The target is small ribosomal subunit protein uS11 from Pelodictyon phaeoclathratiforme.

Target sequence: MATISKKKKKVKVTPEGAVHIKASFNNIMVTITDLQGNTVSWSSAGKNGFKGSKKNTPYASQITSEAAAKEAYDLGMRHVNVFIKGPGAGRDAAIRALQGAGLDVRTIKDITPLPHNGCRPPKRRRV

Starting nanobody, numbered sequentially along the chain: QVQLVESGGGLVQAGGSLRLSCAASGFTFSQSIMAWYRQAPGKQRELVAAILGSGRTNYADFVKGRFTISRGNAKNTVYLQMNSLSVEDTAVYYCATSVSPTSDSEWDYWGQGTQVTVSS

Backbone model:
Amino acid sequence: MATISKKKKKVKVTPEGAVHIKASFNNIMVTITDLQGNTVSWSSAGKNGFKGSKKNTPYASQITSEAAAKEAYDLGMRHVNVFIKGPGAGRDAAIRALQGAGLDVRTIKDITPLPHNGCRPPKRRRV
Amino acid sequence: QVQLVESGGGLVQAGGSLRLSCAASGFTFSQSIMAWYRQAPGKQRELVAAILGSGRTNYADFVKGRFTISRGNAKNTVYLQMNSLSVEDTAVYYCATSVSPTSDSEWDYWGQGTQVTVSS
């Protein structure tokens, strides 16, 4: 007799998904999706009650990432690919918080736009 | 071209009710996070409520069960039912969405807002 696992959530979550971390100087937002792009959970420093300059701290990033990750984990998610965009002191803290919530981080990709041409003309030589 | 158009604001007596609507177009509505924010005079814009494509909801602590966010995916519309209104709820209410998890900003698009005024 097959036994249906006790799943109390409405979202049909495969164990695989993606974590999107949007970091800026003034905030961090963590969005977790399934493989089809449907948002499963989200959080931000503002949603967790951080204000002003405290939004751009490693602690705010930890709390934000942990909140989103715990919700996704409770819905059945286990393995994630992480996509990070933007500068921020809390990027490492956010990634570690995903692991601390029980998610297996398979890949980490920084998608911050970078200058493509590292040999673009330097603006000025001083030396 | 993402558009968010709020409606349903107005003047209401304290203790009364209003239902705000936000008509959305130009993106995959059923996958998006939709949110209501408000900004009272002299205050920063603050989250009121949010709803995922799945129907899961979040509310600010000050809402205390008085407001209900919902979405009509067939109409690409998000709603905010506001009950037991008080003078402190007077603000411009904004609809917002995050359509791309990889965008540069927390909320990618905002509506122009609708005024809610609660008289005592």
């Amino acid at each position: 007799m097959a036994t249906i696992s006790k799943k109390k959530k409405k979202v049909k979550v495969t164990p695989e998904g993606a974590v999107h971390i949007k970091a800026s100087f003034n905030n961090i937002m963590v969005t977790i999706t399934d493989l089809q792009g449907n948002t499963v959970s989200w959080s931000s420093a503002g949603k967790n009650g951080f204000k002003g300059s405290k939004k751009n701290t490693p602690y705010a990033s930890q709390i934000t990432s942990e909140a989103a990750a715990k919700e996704a984990y409770d819905l059945g998610m286990r393995h994630v690919n992480v996509f990070i965009k933007g500068p921020g002191a809390g990027r490492d803290a956010a990634i570690r918080a995903l692991q601390g919530a029980g998610l297996d981080v398979r890949t980490i990709k920084d998608i911050t736009p970078l200058p493509h041409n590292g040999c673009r003309p330097p603006k000025r030589r001083r030396v | 071209q993402v558009q968010l158009v709020e409606s349903g604001g107005g003047l209401v007596q304290a203790g009364g009710s209003l239902r705000l609507s936000c008509a959305a177009s130009g993106f995959t509505f059923s996958q998006s996070i939709m949110a209501w924010y408000r900004q009272a005079p002299g205050k920063q814009r603050e989250l009121v409520a949010a709803i995922l494509g799945s129907g899961r909801t979040n509310y600010a602590d000050f809402v205390k069960g008085r407001f209900t966010i919902s979405r009509g995916n067939a109409k690409n519309t998000v709603y905010l039912q506001m009950n037991s209104l008080s003078v402190e709820d007077t603000a411009v209410y904004y609809c917002a969405t995050s359509v791309s998890p990889t965008s540069d900003s927390e909320w990618d698009y905002w509506g122009q807002g609708t005024q809610v005024t609660v008289s005592s």

All the structures and binding outcomes here come from prediction, and none has been measured.

The first candidate combines I33H in CDR1 with R56W in CDR2. The binder's Ile33 rests on target Thr39 and Trp42, while its Arg56 lies against target Leu75 and forms a salt bridge with Glu71. Relative to the starting design, the pair is likely detrimental to binding. The model cannot place this binder reliably, so there are no new contacts to trust. Losing either the aliphatic packing or the charge pair could be responsible.

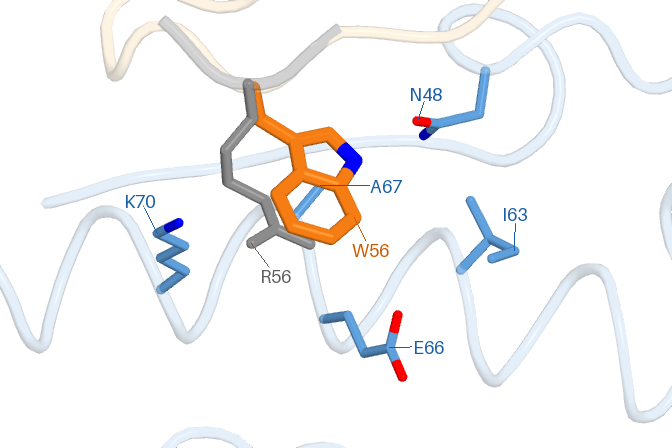
R56W, with the old binder laid onto the new pose, showing the old side chain in gray, the new one in orange and target Asn48, Ile63, Glu66, Ala67 and Lys70 in blue. Dashes in these pictures mark polar contacts in a single prediction; the text follows the consensus of the predictions, so the two can differ.

Again from the starting design, L52F changes a CDR2 leucine that touches target Thr39, Val40 and Trp42. Its predicted effect is to weaken binding. The pose is uncertain here too, though a rigid aromatic ring may simply be too bulky for the site. The starting design remains the current lead.

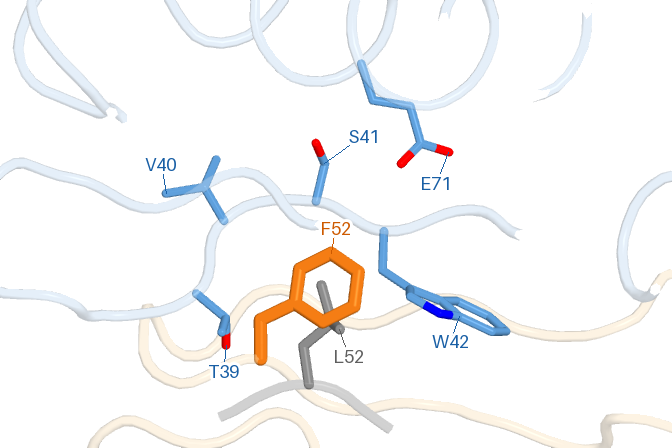
L52F beside target Thr39, Val40, Ser41, Trp42 and Glu71.

Next, I33L is paired with T102F. Binder Ile33 sits on target Thr39 and Trp42, and Thr102 in CDR3 touches target Ile111 while its backbone hydrogen-bonds to Lys85. The resulting complex is likely tighter than with the current lead. Both new residues keep those contacts, and binder Gln31 gains packing on target Gly37 and a backbone pairing with Thr39, although binder Asn58 loses its hydrogen bond to target Lys47. Leucine may seat CDR1 better, or phenylalanine may bury more nonpolar surface, but their effects cannot be separated. Both carry forward.

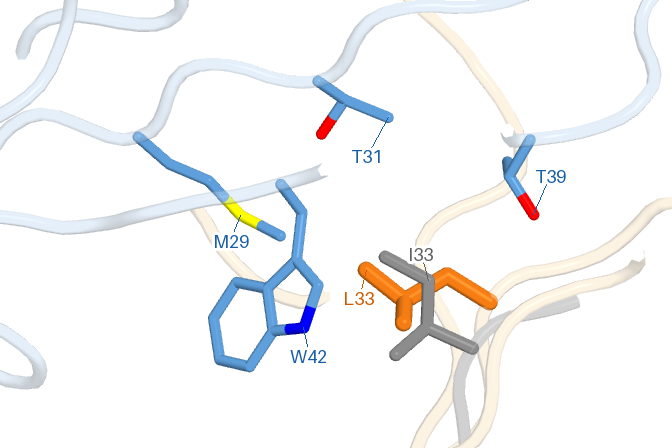
I33L beside target Met29, Thr31, Thr39 and Trp42.

L52S and R56Y come together in CDR2. In the current lead, Leu52 covers target residues Thr39 through Trp42, and Arg56 touches target Leu75 close to the like charge of Lys10. The pair is likely about neutral for binding and is not kept. Ser52 hydrogen-bonds to the backbone of target Val40 but no longer reaches Ser41 or Trp42, while Tyr56 packs and hydrogen-bonds with target Lys8 and Glu71. These gains may just offset the losses, which include the salt bridge from binder Asp108 to target Lys22.

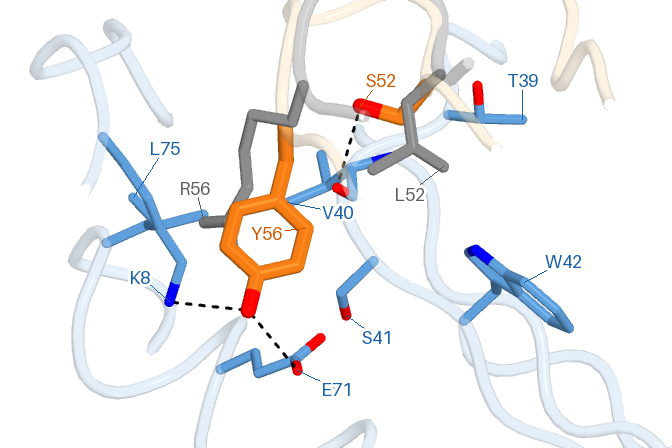
L52S and R56Y among target Lys8, Thr39, Val40, Trp42, Glu71 and Leu75.

Another candidate pairs R56K with N58Q, changing the arginine on target Leu75 and a CDR2 asparagine that hydrogen-bonds to target Trp42 and leans on Lys47. Together they are expected to weaken binding, so the current lead stays. Lys56 makes a salt bridge with target Glu71, and Gln58 hydrogen-bonds to target Trp42 and Lys47, which looks favorable locally. The cost may lie in CDR1, where Gln31 loses its contacts with target Gln36, Gly37 and Asn38.

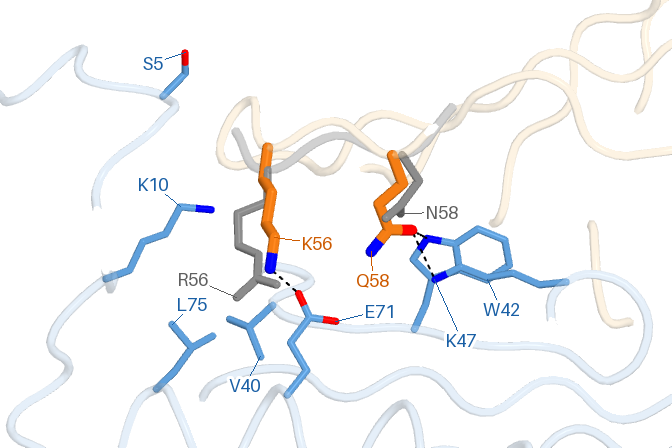
N58Q and R56K near target Lys10, Trp42, Lys47, Glu71 and Leu75.

Q31N shortens that CDR1 glutamine, which hydrogen-bonds to the backbone of target Gln36, lies along Gly37 and Asn38, and pairs its own backbone with Thr39. The complex bearing Q31N is likely looser, and the replacement is dropped. Asn31 only grazes target Asn38 and Thr39, and binder Leu33 and Gly53 each lose a contact with Thr39. In this setting, a side chain one methylene shorter seems to hold the target loop less well.

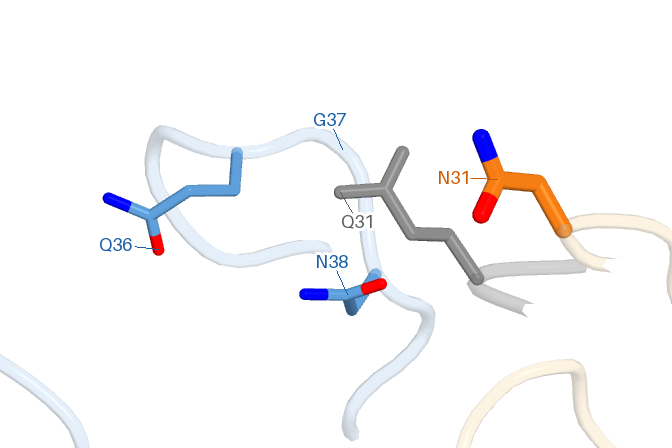
Q31N beside target Gln36, Gly37 and Asn38.

S32A and S54V replace serines in CDR1 and CDR2, each only brushing target Thr39. Relative to the current lead, this pair is likely to benefit binding greatly. Ala32 remains marginal, whereas Val54 nestles against target Val11, Thr39 and Val40 and pairs its backbone with Thr39. The backbone of binder Leu33 also gains a hydrogen bond to that threonine. The contacts suggest that valine covers a nonpolar patch that serine left exposed, although this candidate does not isolate it. Both replacements carry forward.

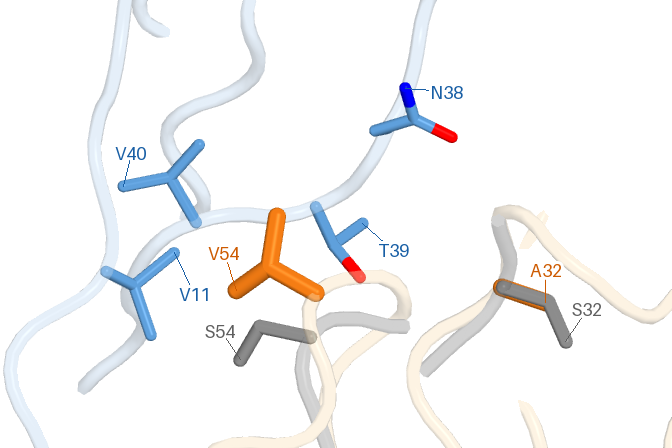
S54V and S32A with target Val11, Asn38, Thr39 and Val40.

In CDR3, S100D replaces a serine whose backbone hydrogen-bonds to target Lys22. The computed effect is stronger binding, and Asp100 joins the current lead. It keeps the same backbone bond and adds no new contact, so the contacts do not explain the gain. One possibility is longer-range attraction between the carboxylate and the lysine.

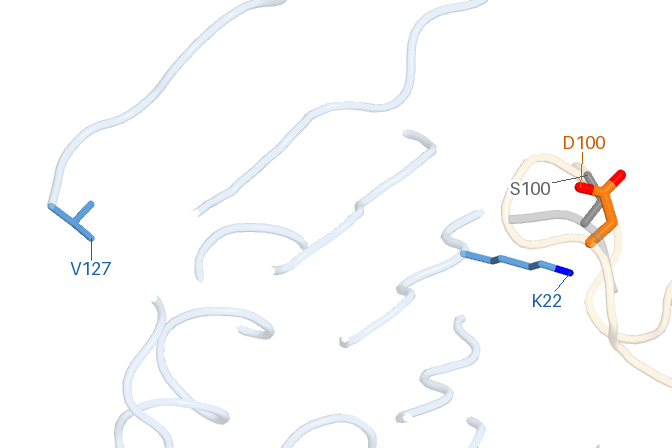
S100D with target Lys22 and Val127.

L52A trims the binder leucine spanning target Thr39, Val40, Ser41 and Trp42. This complex is likely no different in strength from that of the current lead, which stays. Ala52 retains only target Thr39 and Val40, while binder Arg56 and Asn58 pick up contacts with target Glu71. The leucine's extra reach appears dispensable, perhaps because other binder residues also cover the tryptophan.

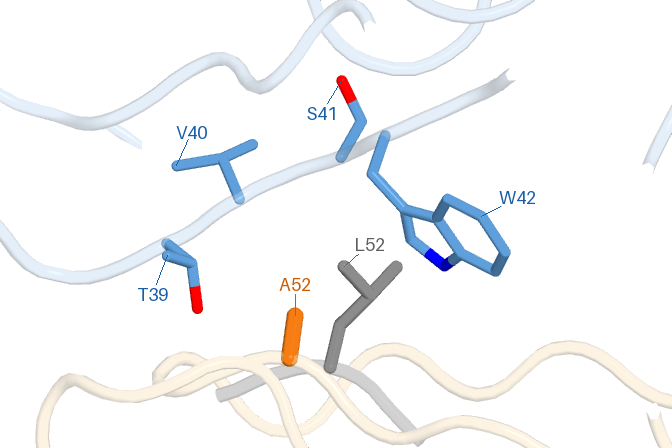
L52A beside target Thr39, Val40, Ser41 and Trp42.

Q31N and L52A are then combined, shortening both the glutamine on the target's Gln36 to Thr39 loop and the leucine on the adjoining strand. The combination is likely slightly detrimental to binding and is not kept. This time Asn31 preserves the glutamine's contacts, while Ala52 touches only target Thr39. Since L52A alone looks neutral, the small penalty may come from asparagine fitting less well despite those contacts, or from thinner packing when both residues shrink.

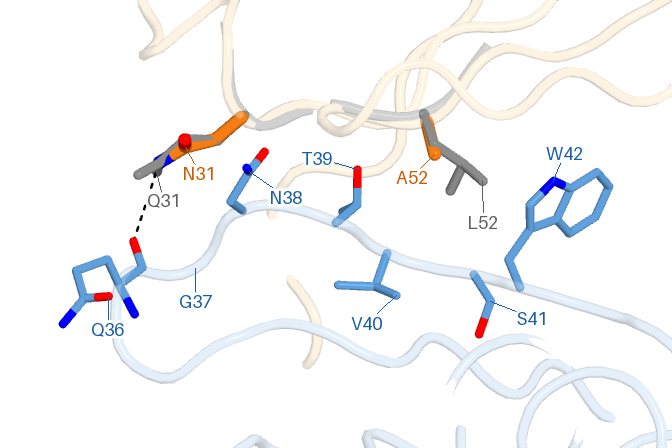
Q31N and L52A along target residues Gln36 through Trp42.

A32S comes with R56S. Binder Ala32 hardly meets target Thr39, and binder Arg56 rests on target Leu75. The pair is predicted to leave binding about as it is, and the current lead is unchanged. Ser32 is just as peripheral, and Ser56 only skims target Lys10 and Glu71. Unless their effects cancel, neither replacement matters much, which points to Val54 as the main source of the earlier large gain.

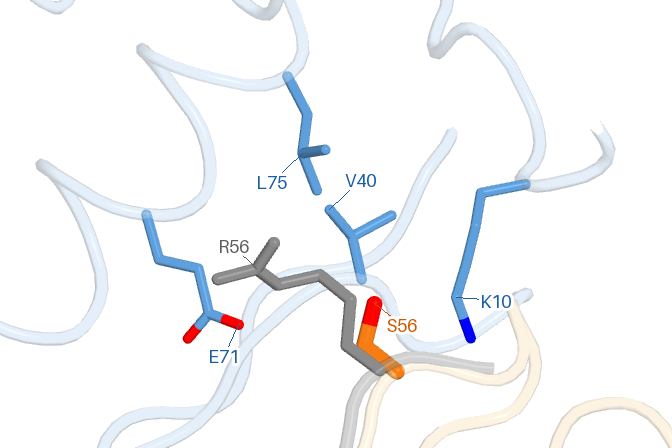
R56S near target Lys10, Val40, Glu71 and Leu75.

V54T swaps a methyl for a hydroxyl on the binder valine that contacts target Val11, Thr39 and Val40. The complex is likely looser than with the current lead, so valine stays. Thr54 keeps the backbone pairing, but its packing shrinks to target Val40 and the pose shifts. Because the two side chains are nearly the same shape, this suggests that the patch prefers a nonpolar partner.

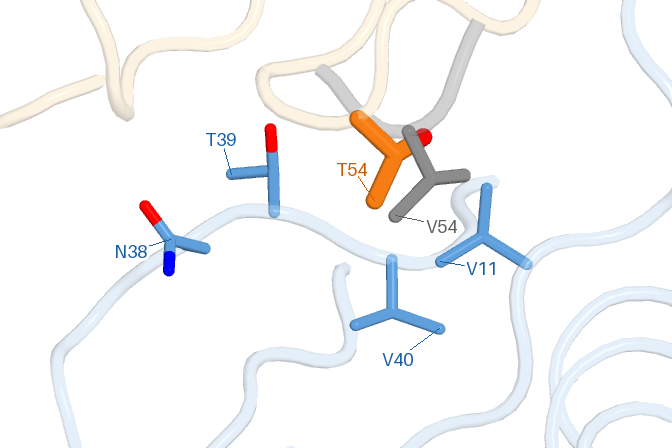
V54T beside target Val11, Asn38, Thr39 and Val40.

E106W replaces a CDR3 glutamate that hydrogen-bonds to target Asn27 and Ser44 and lies against Met29. It is predicted to weaken binding sharply and is dropped. Trp106 spreads across target Lys22 to Ser24 and Asn27 to Met29, but both hydrogen bonds disappear. Binder Leu47 also loses its packing on target Trp42, as does binder Val54 on target Thr39. The large ring probably sacrifices a specific polar fit and disturbs the rest of the interface.

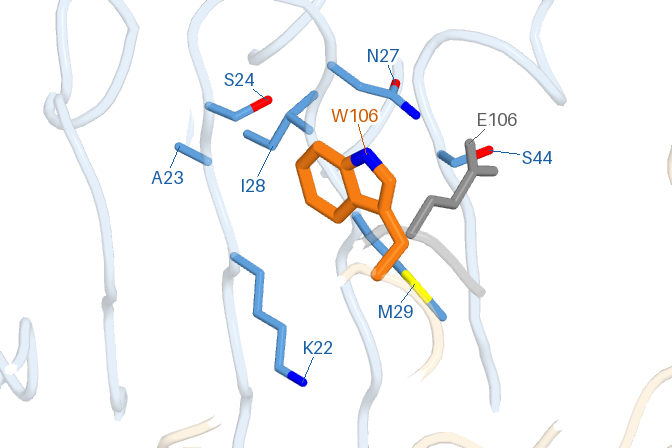
E106W among target Lys22, Ser24, Asn27, Met29 and Ser44.

V54L is paired with F102A, changing the valine on target Val11, Thr39 and Val40 and the phenylalanine on target Ile111. Relative to the current lead, this is likely very detrimental to binding. Leu54 keeps target Val11 and the backbone pairing but trades its other packing for Asn38. Ala102 makes a backbone hydrogen bond to target Lys85 and loses Ile111. A poorer shape match at 54, lost nonpolar burial at 102, or both could be responsible.

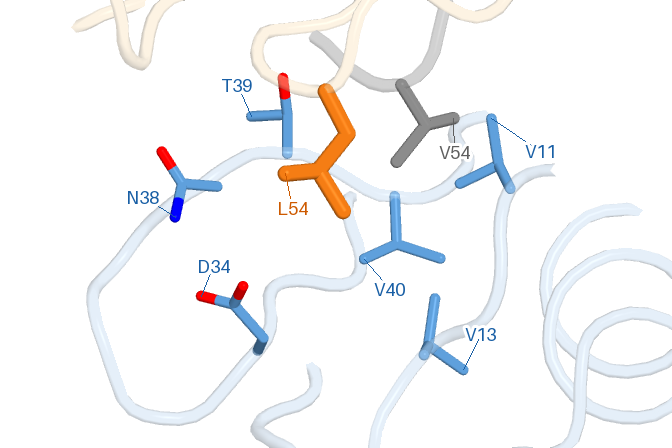
V54L near target Val11, Val13, Asp34, Asn38, Thr39 and Val40.

The best design of the series carries S32A, I33L, S54V, S100D and T102F, and is predicted to bind far better than the start.

Final sequence: QVQLVESGGGLVQAGGSLRLSCAASGFTFSQALMAWYRQAPGKQRELVAAILGVGRTNYADFVKGRFTISRGNAKNTVYLQMNSLSVEDTAVYYCATSVDPFSDSEWDYWGQGTQVTVSS

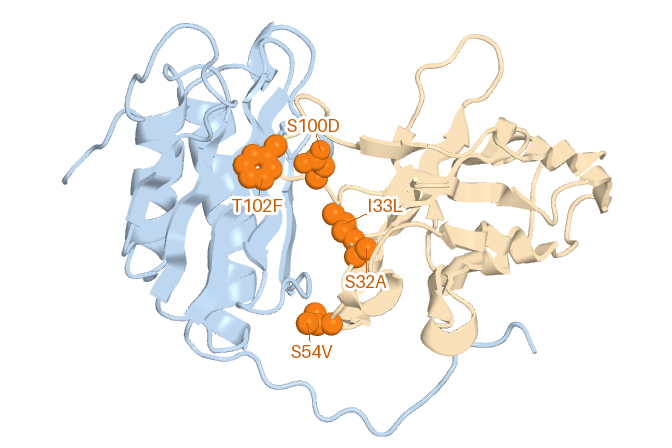
The whole final complex, with the target pale blue, the binder pale orange and the side chains that differ from the start as orange spheres.

For this target, the predictions favor a binder that grips Thr39 through backbone hydrogen bonds from CDR1 and CDR2, with glutamine at 31 along the neighboring loop and a compact, nonpolar valine at 54. They place binder Leu33, Leu47, Ala50 and Trp107 around target Trp42, with binder Asn58 adding a hydrogen bond. In CDR3, the favored design has Phe102 on target Ile111 and several acidic residues: Glu106 bonding to target Asn27 and Ser44, Asp100 and Asp108 by target Lys22, and Asp104 paired with target Lys85.

Binder positions 32, 52 and 56 appear to tolerate small side chains. The predictions disfavor bulky aromatics at 52 and 106, asparagine at 31 and the more polar threonine at 54. They also disfavor I33H with R56W, R56K with N58Q, and V54L with F102A, though only as pairs.